A tryptophan on a target strand, right beside an arginine, is the landmark of this site: a broad aromatic ring next to a long, positively charged side chain. The target is a D-Ala-D-Ala carboxypeptidase family metallohydrolase from Rhodoferax, possibly just one domain of it, and the binder is a 125-residue nanobody.

Target sequence: MQLSSHFELNELIVSELAARRGIANDPTPEVIDNLRRLCQSVLEPLRVKLGRPVVITSGYRCAALNSAVGGSPTSHHVLGRAADVLVPGLAPLLVCQTAQQMKLPCVQIIHEFGRWAHLSVGQPGTVPELLTASLAAGKTVYTRGLCHV

Starting nanobody: QVQLQESGGGLVQAGGSLRLSCAASGGTFSIIAVGWFRQAPGKEREFVAASVWSSGRTYYADSVRGRFTISRDNAKNTVYLEMNSLKPEDTAVYYCAAFVYGGGDLKVAEDYNFWGQGTQVTVSS

Modelled complex:
């Protein structure tokens, strides 16, 4: 199922962990609508601006899968409103900064561990929360802003 | 999925040195950090060292600080543990592990998501 010109449903829902643990990561119609909006409003414009493929490392996570990965109970991934992405050849921080500068309708833009960008979709005109996830004394911490890690 | 393979273990005399390797494959873009743990007979698995993939920042257990050095070669997706001034107390099975999903502590074994099979290090007097 195509969600947009360059994104298919499967790449937004596939999870090796889900398969290995027998977790059914099946989106509802409402989740599919959210994923479509995420692809059309955030991921496609970002792809055009960067001129490079945007690789999905994590998309929709059902409640059981989200718990298994240690995700927040209020994670936007559970609603199909977020994707973790990387762009080959570009630093994740640059991907995050580009999304911010384009004023994409994101609720959250998170630079995670220097490894990927977390982007969640909101309504047009939404001002995003900007965060950086990193390790301090070996523990995960979030700081306000898009920072080097 | 992330797969890890340790190598470099063996028998060495006290005061000697060994270099362990942990080769990572599959899904390596998701690795936040690689850690080394060890388990001696009858003891719980204990933290030894960890390296953060993106920054190269390192963490060490107090018992190995100054004697062990963790390093990484991103081109080979490999993390190394150089063990110097080895003591009989360092005798254990050494495991590498990948910290992939975040949300935890690099010093806590239960917070790591993928594990190698382990390599035996034996330090004789």
């Amino acid at each position: 199922m195509q969600l947009s010109s360059h994104f298919e449903l499967n790449e937004l829902i596939v999870s090796e962990l889900a398969a290995r643990r027998g977790i059914a990561n099946d989106p509802t119609p409402e989740v599919i609508d959210n994923l479509r909006r995420l692809c059309q409003s955030v991921l496609e414009p970002l792809r055009v601006k960067l001129g490079r493929p945007v690789v999905i490392t994590s998309g929709y996570r059902c409640a059981a899968l989200n718990s298994a990965v240690g995700g927040s109970p209020t994670s936007h991934h559970v609603l199909g409103r977020a994707a973790d992405v990387l762009v080959p050849g570009l630093a994740p921080l640059l991907v995050c900064q580009t999304a911010q500068q384009m004023k994409l309708p994101c609720v959250q833009i998170i630079h995670e561990f220097g490894r990927w960008a977390h982007l969640s979709v909101g309504q047009p005109g939404t001002v995003p929360e900007l965060l950086t996830a990193s390790l301090a004394a070996g523990k995960t911490v979030y700081t306000r802003g898009l920072c080097h890690v | 999925q992330v797969q890890l393979q340790e190598s470099g273990g063996g028998l060495v005399q006290a005061g000697g040195s060994l270099r362990l390797s942990c080769a990572a494959s599959g899904g390596t873009f998701s690795i936040i950090a690689v850690g080394w743990f060890r388990q001696a007979p009858g003891k719980e698995r204990e933290f030894v060292a960890a390296s953060v993939w993106s920054s190269g920042r390192t963490y060490y257990a107090d018992s190995v600080r100054g004697r062990f050095t963790i390093s990484r070669d991103n081109a080979k997706n490999t993390v190394y543990l150089e063990m110097n001034s080895l003591k009989p107390e360092d005798t254990a099975v050494y495991y590498c592990a990948a910290f992939v999903y975040g949300g935890g502590d690099l010093k806590v074994a239960e917070d790591y998501n993928f594990w190698g099979q382990g390599t035996q290090v034996t330090v004789s007097s």

Every structure and binding change here comes from a computational model, and none is measured. Numbering runs sequentially along each chain, not by an antibody scheme. Each variant is built on, and compared with, the best design so far, called the template.

At the start, the binder's CDR1 lies against that landmark pair, target W116 and R115, and also reaches T57, L86 and F113. CDR2 meets the target's F113 to R115 stretch, along with L135, A137 and G138. CDR3 runs beside target G138 to T140 and extends to L17 and V69.

Is predicted binding up, down or flat after F99K in CDR3?

Prediction: Down, by a lot. Binder F99 only grazes target L135 and T140, and lysine keeps no stable contact. Elsewhere, binder F29 leaves target T57 and Y101 leaves L17, despite gains with target R115, A137 and R20. So large a loss from so light a contact suggests that the ring supports the loop's shape.

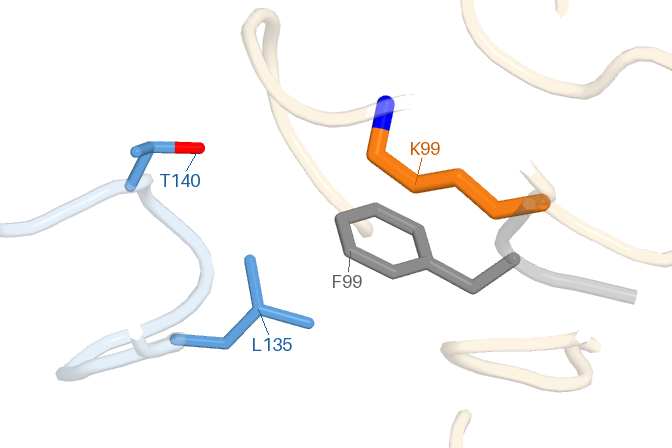
F99K near target L135 and T140, with the old side chain gray, the new one orange and target residues blue. Dashes in these pictures mark polar contacts in a single prediction; only those that persist from model to model count as bonds in the text.

Would Y101K+D105S, both in CDR3, be expected to tighten or loosen the grip on the target?

Prediction: Loosen it. Binder Y101 rests on target L17 and V69, whereas lysine touches V69 and G70. Binder D105 lies against target K139, a suitable neighbor for an acid, while serine only brushes G138 and K139. Either replacement could account for the loss.

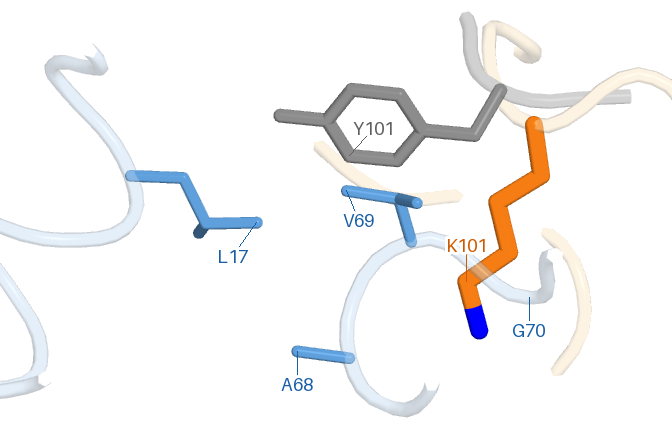
Y101K with target L17, A68, V69 and G70.

Does the model say that R57S+Y101R, in CDR2 and CDR3, hurts or helps binding?

Prediction: Neither. Binder R57 gives up its hydrogen bond to the backbone of target L135, and arginine at 101 keeps V69 but not L17. Both lost contacts appear dispensable in this combination, although opposing effects could be cancelling. The template stays as it is.

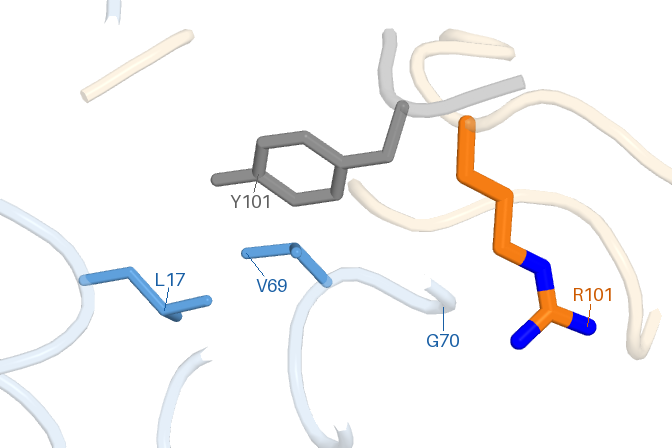
Y101R with target L17, V69 and G70.

Does F99N send computed binding up or down, or leave it flat?

Prediction: Sharply down. A small polar amide replaces the ring that skims target L135 and T140, and the model cannot place the binder reliably. There are no new contacts to interpret, but the result fits a structural need for hydrophobic bulk here.

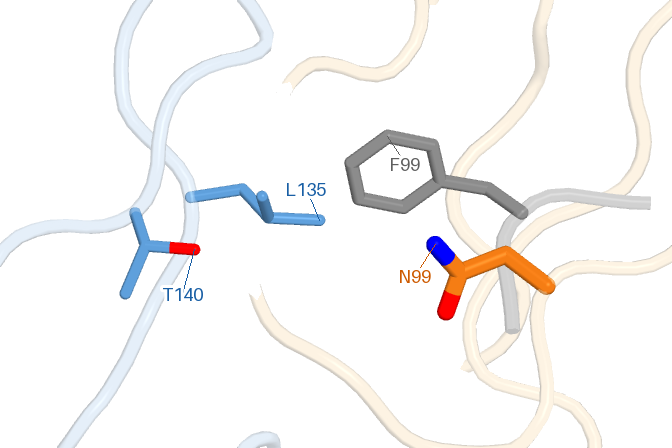
F99N near target L135 and T140.

Is the modelled grip tighter or looser with D105H+L106Q in CDR3?

Prediction: Much looser. In the template, binder D105 touches target K139, while L106 nestles against L135 and G138 and makes a backbone hydrogen bond with G138. The variant has no dependable binding geometry. Losing the acid beside a lysine and putting a polar group on a greasy surface are both plausible costs, and the pair does not separate them.

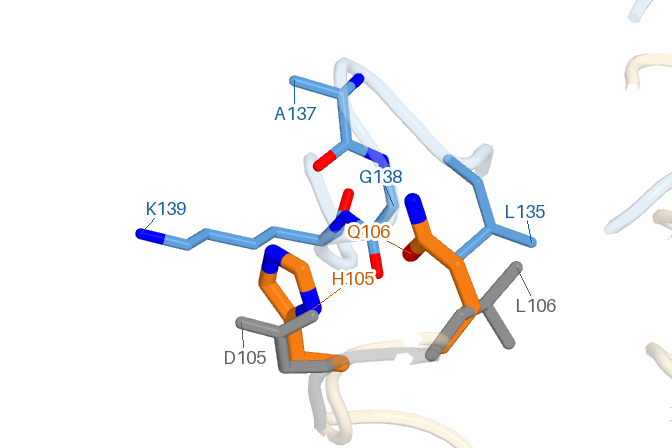
D105H+L106Q laid onto the earlier design's pose, with target L135, A137, G138 and K139.

Should G104S in CDR3 hurt or help predicted binding?

Prediction: It helps. Binder G104 hydrogen-bonds through its backbone to both the main chain and the side chain of target T140. Serine keeps only the main-chain pairing, so the contacts do not explain the gain. Being less flexible than glycine, it may steady the loop. G104S joins the template.

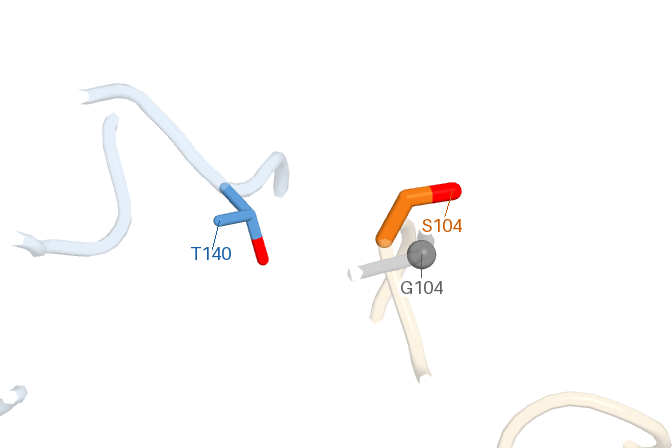
G104S with target T140.

Up, down or flat: what is predicted for S54E+Y101H, in CDR2 and CDR3?

Prediction: Down. Binder S54 hydrogen-bonds to the backbone of target F113 and touches G114. Glutamate keeps G114 but trades the hydrogen bond for a salt bridge with R115. Histidine at 101 keeps target V69, loses L17 and hydrogen-bonds to R61, while binder Y59 gains a bond to the G138 backbone. New polar contacts may not repay the cost of shedding water, though neither replacement can be blamed alone.

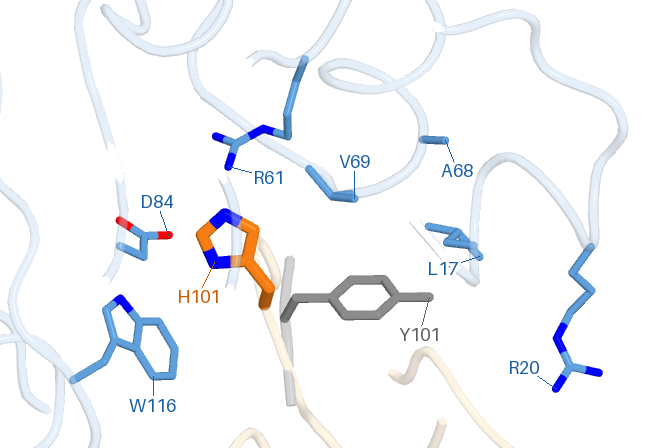
Y101H with target L17, R61, V69 and their neighbors.

Would D105W be expected to tighten or loosen the nanobody's hold?

Prediction: Loosen it greatly. Tryptophan covers target G138 as well as the K139 that aspartate touches. Binder I32 also reaches target L135, and Y59 bonds to the G138 backbone. More contact is no guarantee of a better design. All three variants that remove D105 fare worse, which suggests that its negative charge near K139 matters.

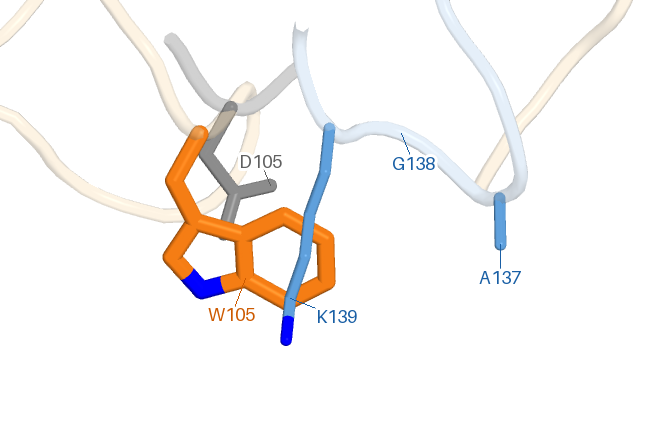
D105W with target A137, G138 and K139.

Does F29L+R57H, in CDR1 and CDR2, hurt or help in the model?

Prediction: It hurts. Binder F29 spans target T57 and L86. The smaller leucine keeps L86 and the backbone hydrogen bond to R115, but loses T57. In this template, neither arginine nor histidine at binder position 57 holds a lasting contact. Poorer coverage of the T57 and L86 patch is the likelier cause, though it is not tested alone.

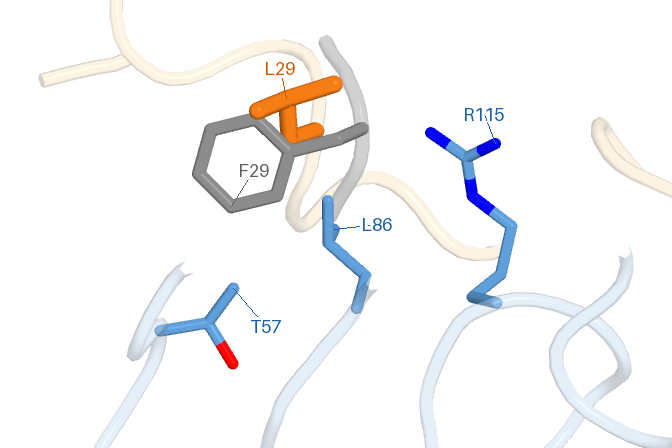
F29L with target T57, L86 and R115.

After S54R, is predicted binding up, down or flat?

Prediction: Far down. Serine fits against the backbone of target F113 and G114, but with arginine the model finds no trustworthy placement. A long side chain may crowd this turn, and its charge may be repelled by target R115. Since the glutamate variant also loses ground, size is a reasonable suspect.

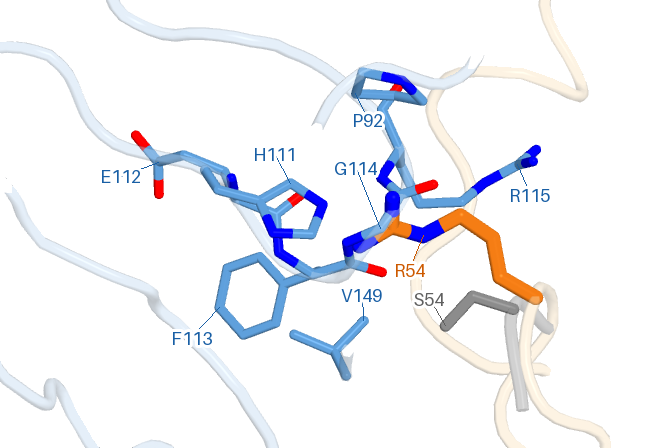
S54R laid onto the earlier design's pose, with target F113, G114, R115 and nearby residues.

Should V100P in CDR3 tighten or loosen the computed grip?

Prediction: Loosen it a great deal. Binder V100 only brushes target W116, and proline makes no consistent contact. The telling change is next door, where binder Y101 leaves target V69 for F113 and W116. Proline's constrained backbone probably redirects the loop.

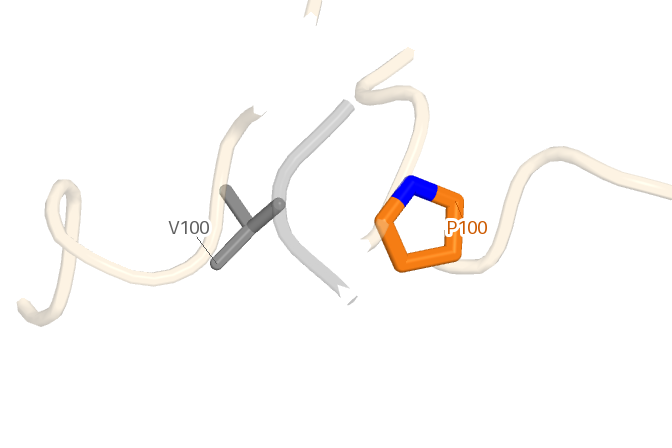
V100P, with no target residue close enough to be drawn.

Is F99Y predicted to hurt or help binding?

Prediction: It hurts badly. Only a hydroxyl is added to the ring near target L135 and T140, yet no convincing complex emerges. Lysine, asparagine and tyrosine all bring a polar group to this position, so F99 may occupy a snug, nonpolar space that organizes CDR3.

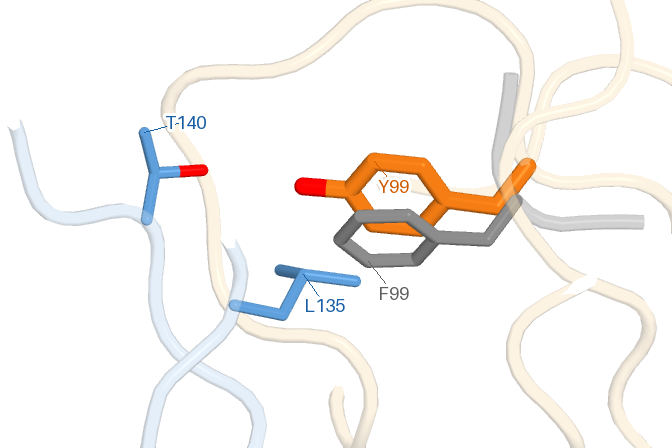
F99Y near target L135 and T140.

With Y101N+G102R in CDR3, does modelled binding go up, go down or stay flat?

Prediction: Down. Asparagine keeps target V69 and loses L17. Arginine retains glycine's backbone pairing with V69, forms salt bridges with target D84 and E112, lies on W116 and bonds through its backbone to T140. It also comes close to the like-charged target R61. Binder G103 switches its hydrogen bonding from T140 to G70, and binder V2 gains bonds to E16 and R20. Repulsion, loop rearrangement or the missing tyrosine could outweigh the gains.

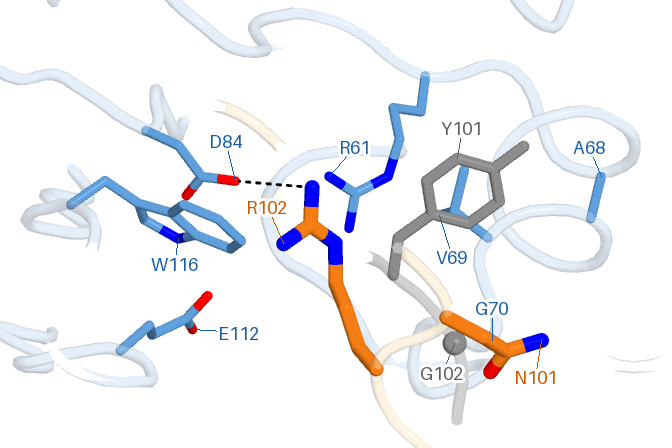
Y101N+G102R with target R61, V69, D84, E112, W116 and their neighbors.

Would Y101G leave the predicted hold tighter or looser?

Prediction: Looser. Glycine loses target L17 and hardly reaches V69. Binder S54 also comes away from target F113 and G114, although Y59 gains a bond to the G138 backbone. This lone replacement suggests that a substantial side chain at 101 is useful. It need not be aromatic, since the earlier variant carrying arginine holds level.

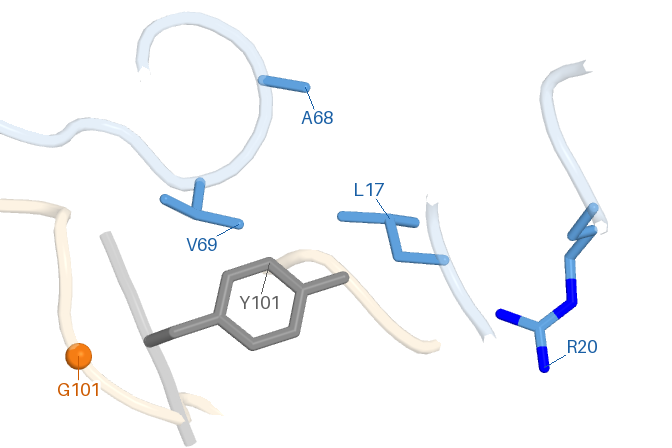
Y101G with target L17, R20, A68 and V69.

Does the model expect S30V in CDR1 to hurt or help?

Prediction: It helps. Serine merely skims target R115 and W116, whereas valine settles against both. The tryptophan ring and the arginine's hydrocarbon stem likely suit a nonpolar partner. The gain comes even though binder F29 leaves target T57 and L86, and T28 loses its backbone hydrogen bond to R115. S30V is carried into the template alongside G104S.

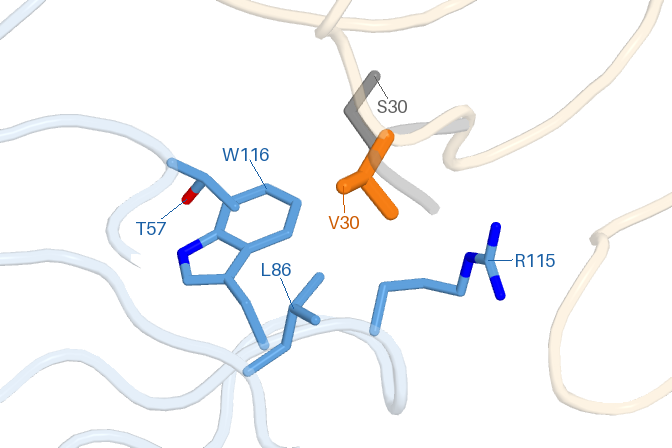
S30V with target T57, L86, R115 and W116.

Is computed binding up, down or flat after T28L in CDR1?

Prediction: Steeply down. Binder T28 lightly touches target E16. With leucine, the backbone bond to target R115 returns and binder F29 moves back onto T57 and L86, but V30 loses R115 and W116. The loop seems to revert to its earlier arrangement, sacrificing the packing that valine provides.

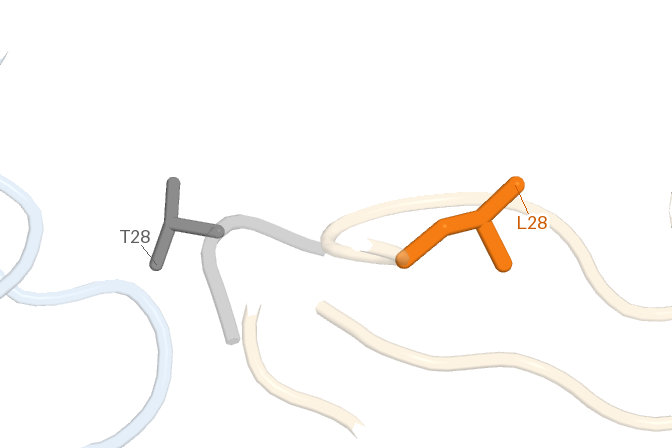
T28L with the old binder laid onto the new pose and no target residue close enough to be drawn.

Would V30I+S55G, in CDR1 and CDR2, tighten or loosen the modelled grip?

Prediction: Tighten it. Isoleucine keeps target R115 and W116 and extends to T57 and L86, the patch that binder F29 has vacated. Binder T28 gains a hydrogen bond to target E16, while S54 loses its bond to F113. Glycine at 55, like serine, only grazes target V149. The contacts point toward isoleucine, but no variant isolates it, and both replacements are kept.

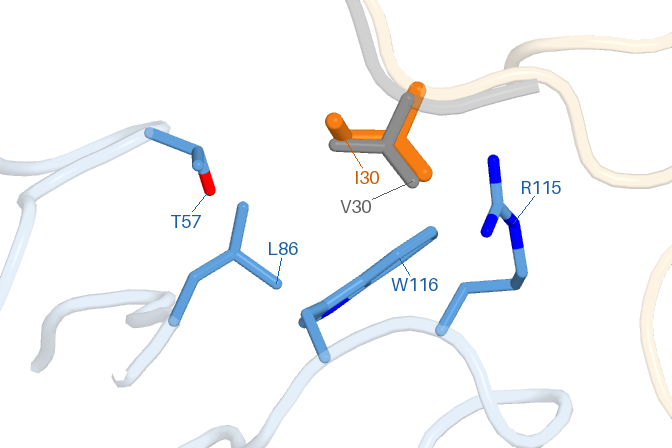
V30I with target T57, L86, R115 and W116.

That variant is the best overall. It differs from the start by S30I+S55G+G104S, has a confidently modelled interface and is predicted to bind far better.

Final nanobody: QVQLQESGGGLVQAGGSLRLSCAASGGTFIIIAVGWFRQAPGKEREFVAASVWSGGRTYYADSVRGRFTISRDNAKNTVYLEMNSLKPEDTAVYYCAAFVYGGSDLKVAEDYNFWGQGTQVTVSS

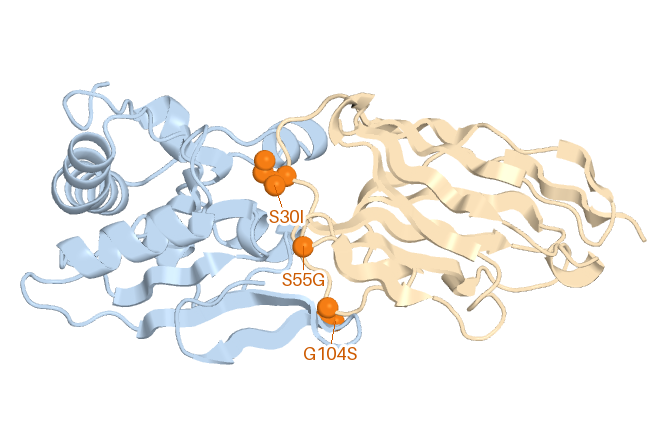
The whole final complex, with the target pale blue, the binder pale orange and the side chains that differ from the start as orange spheres.

Against this target, the predictions favor a branched hydrophobic side chain at binder position 30, filling the patch formed by target T57, L86, R115 and W116. Binder I32 adds packing on target F113 and W116, and threonine at 28 suits target E16. In CDR2 they favor small residues at 54 and 55, with V52, W53 and Y59 remaining against target L135, R115 and the A137 to G138 turn.

In CDR3, they favor phenylalanine at 99 and valine at 100, apparently for loop shape, and a large side chain at 101 against target V69. Positions 102 to 104 supply backbone hydrogen bonds to target V69 and T140, with serine preferred to glycine at 104. Aspartate at 105 beside target K139 and leucine at 106 on L135 are best retained.

The predictions discourage polar groups at 99, proline at 100, leucine at 28, long charged side chains at 54 and tryptophan at 105. Extra salt bridges or added bulk bring no predicted benefit in the variants where they displace an existing fit.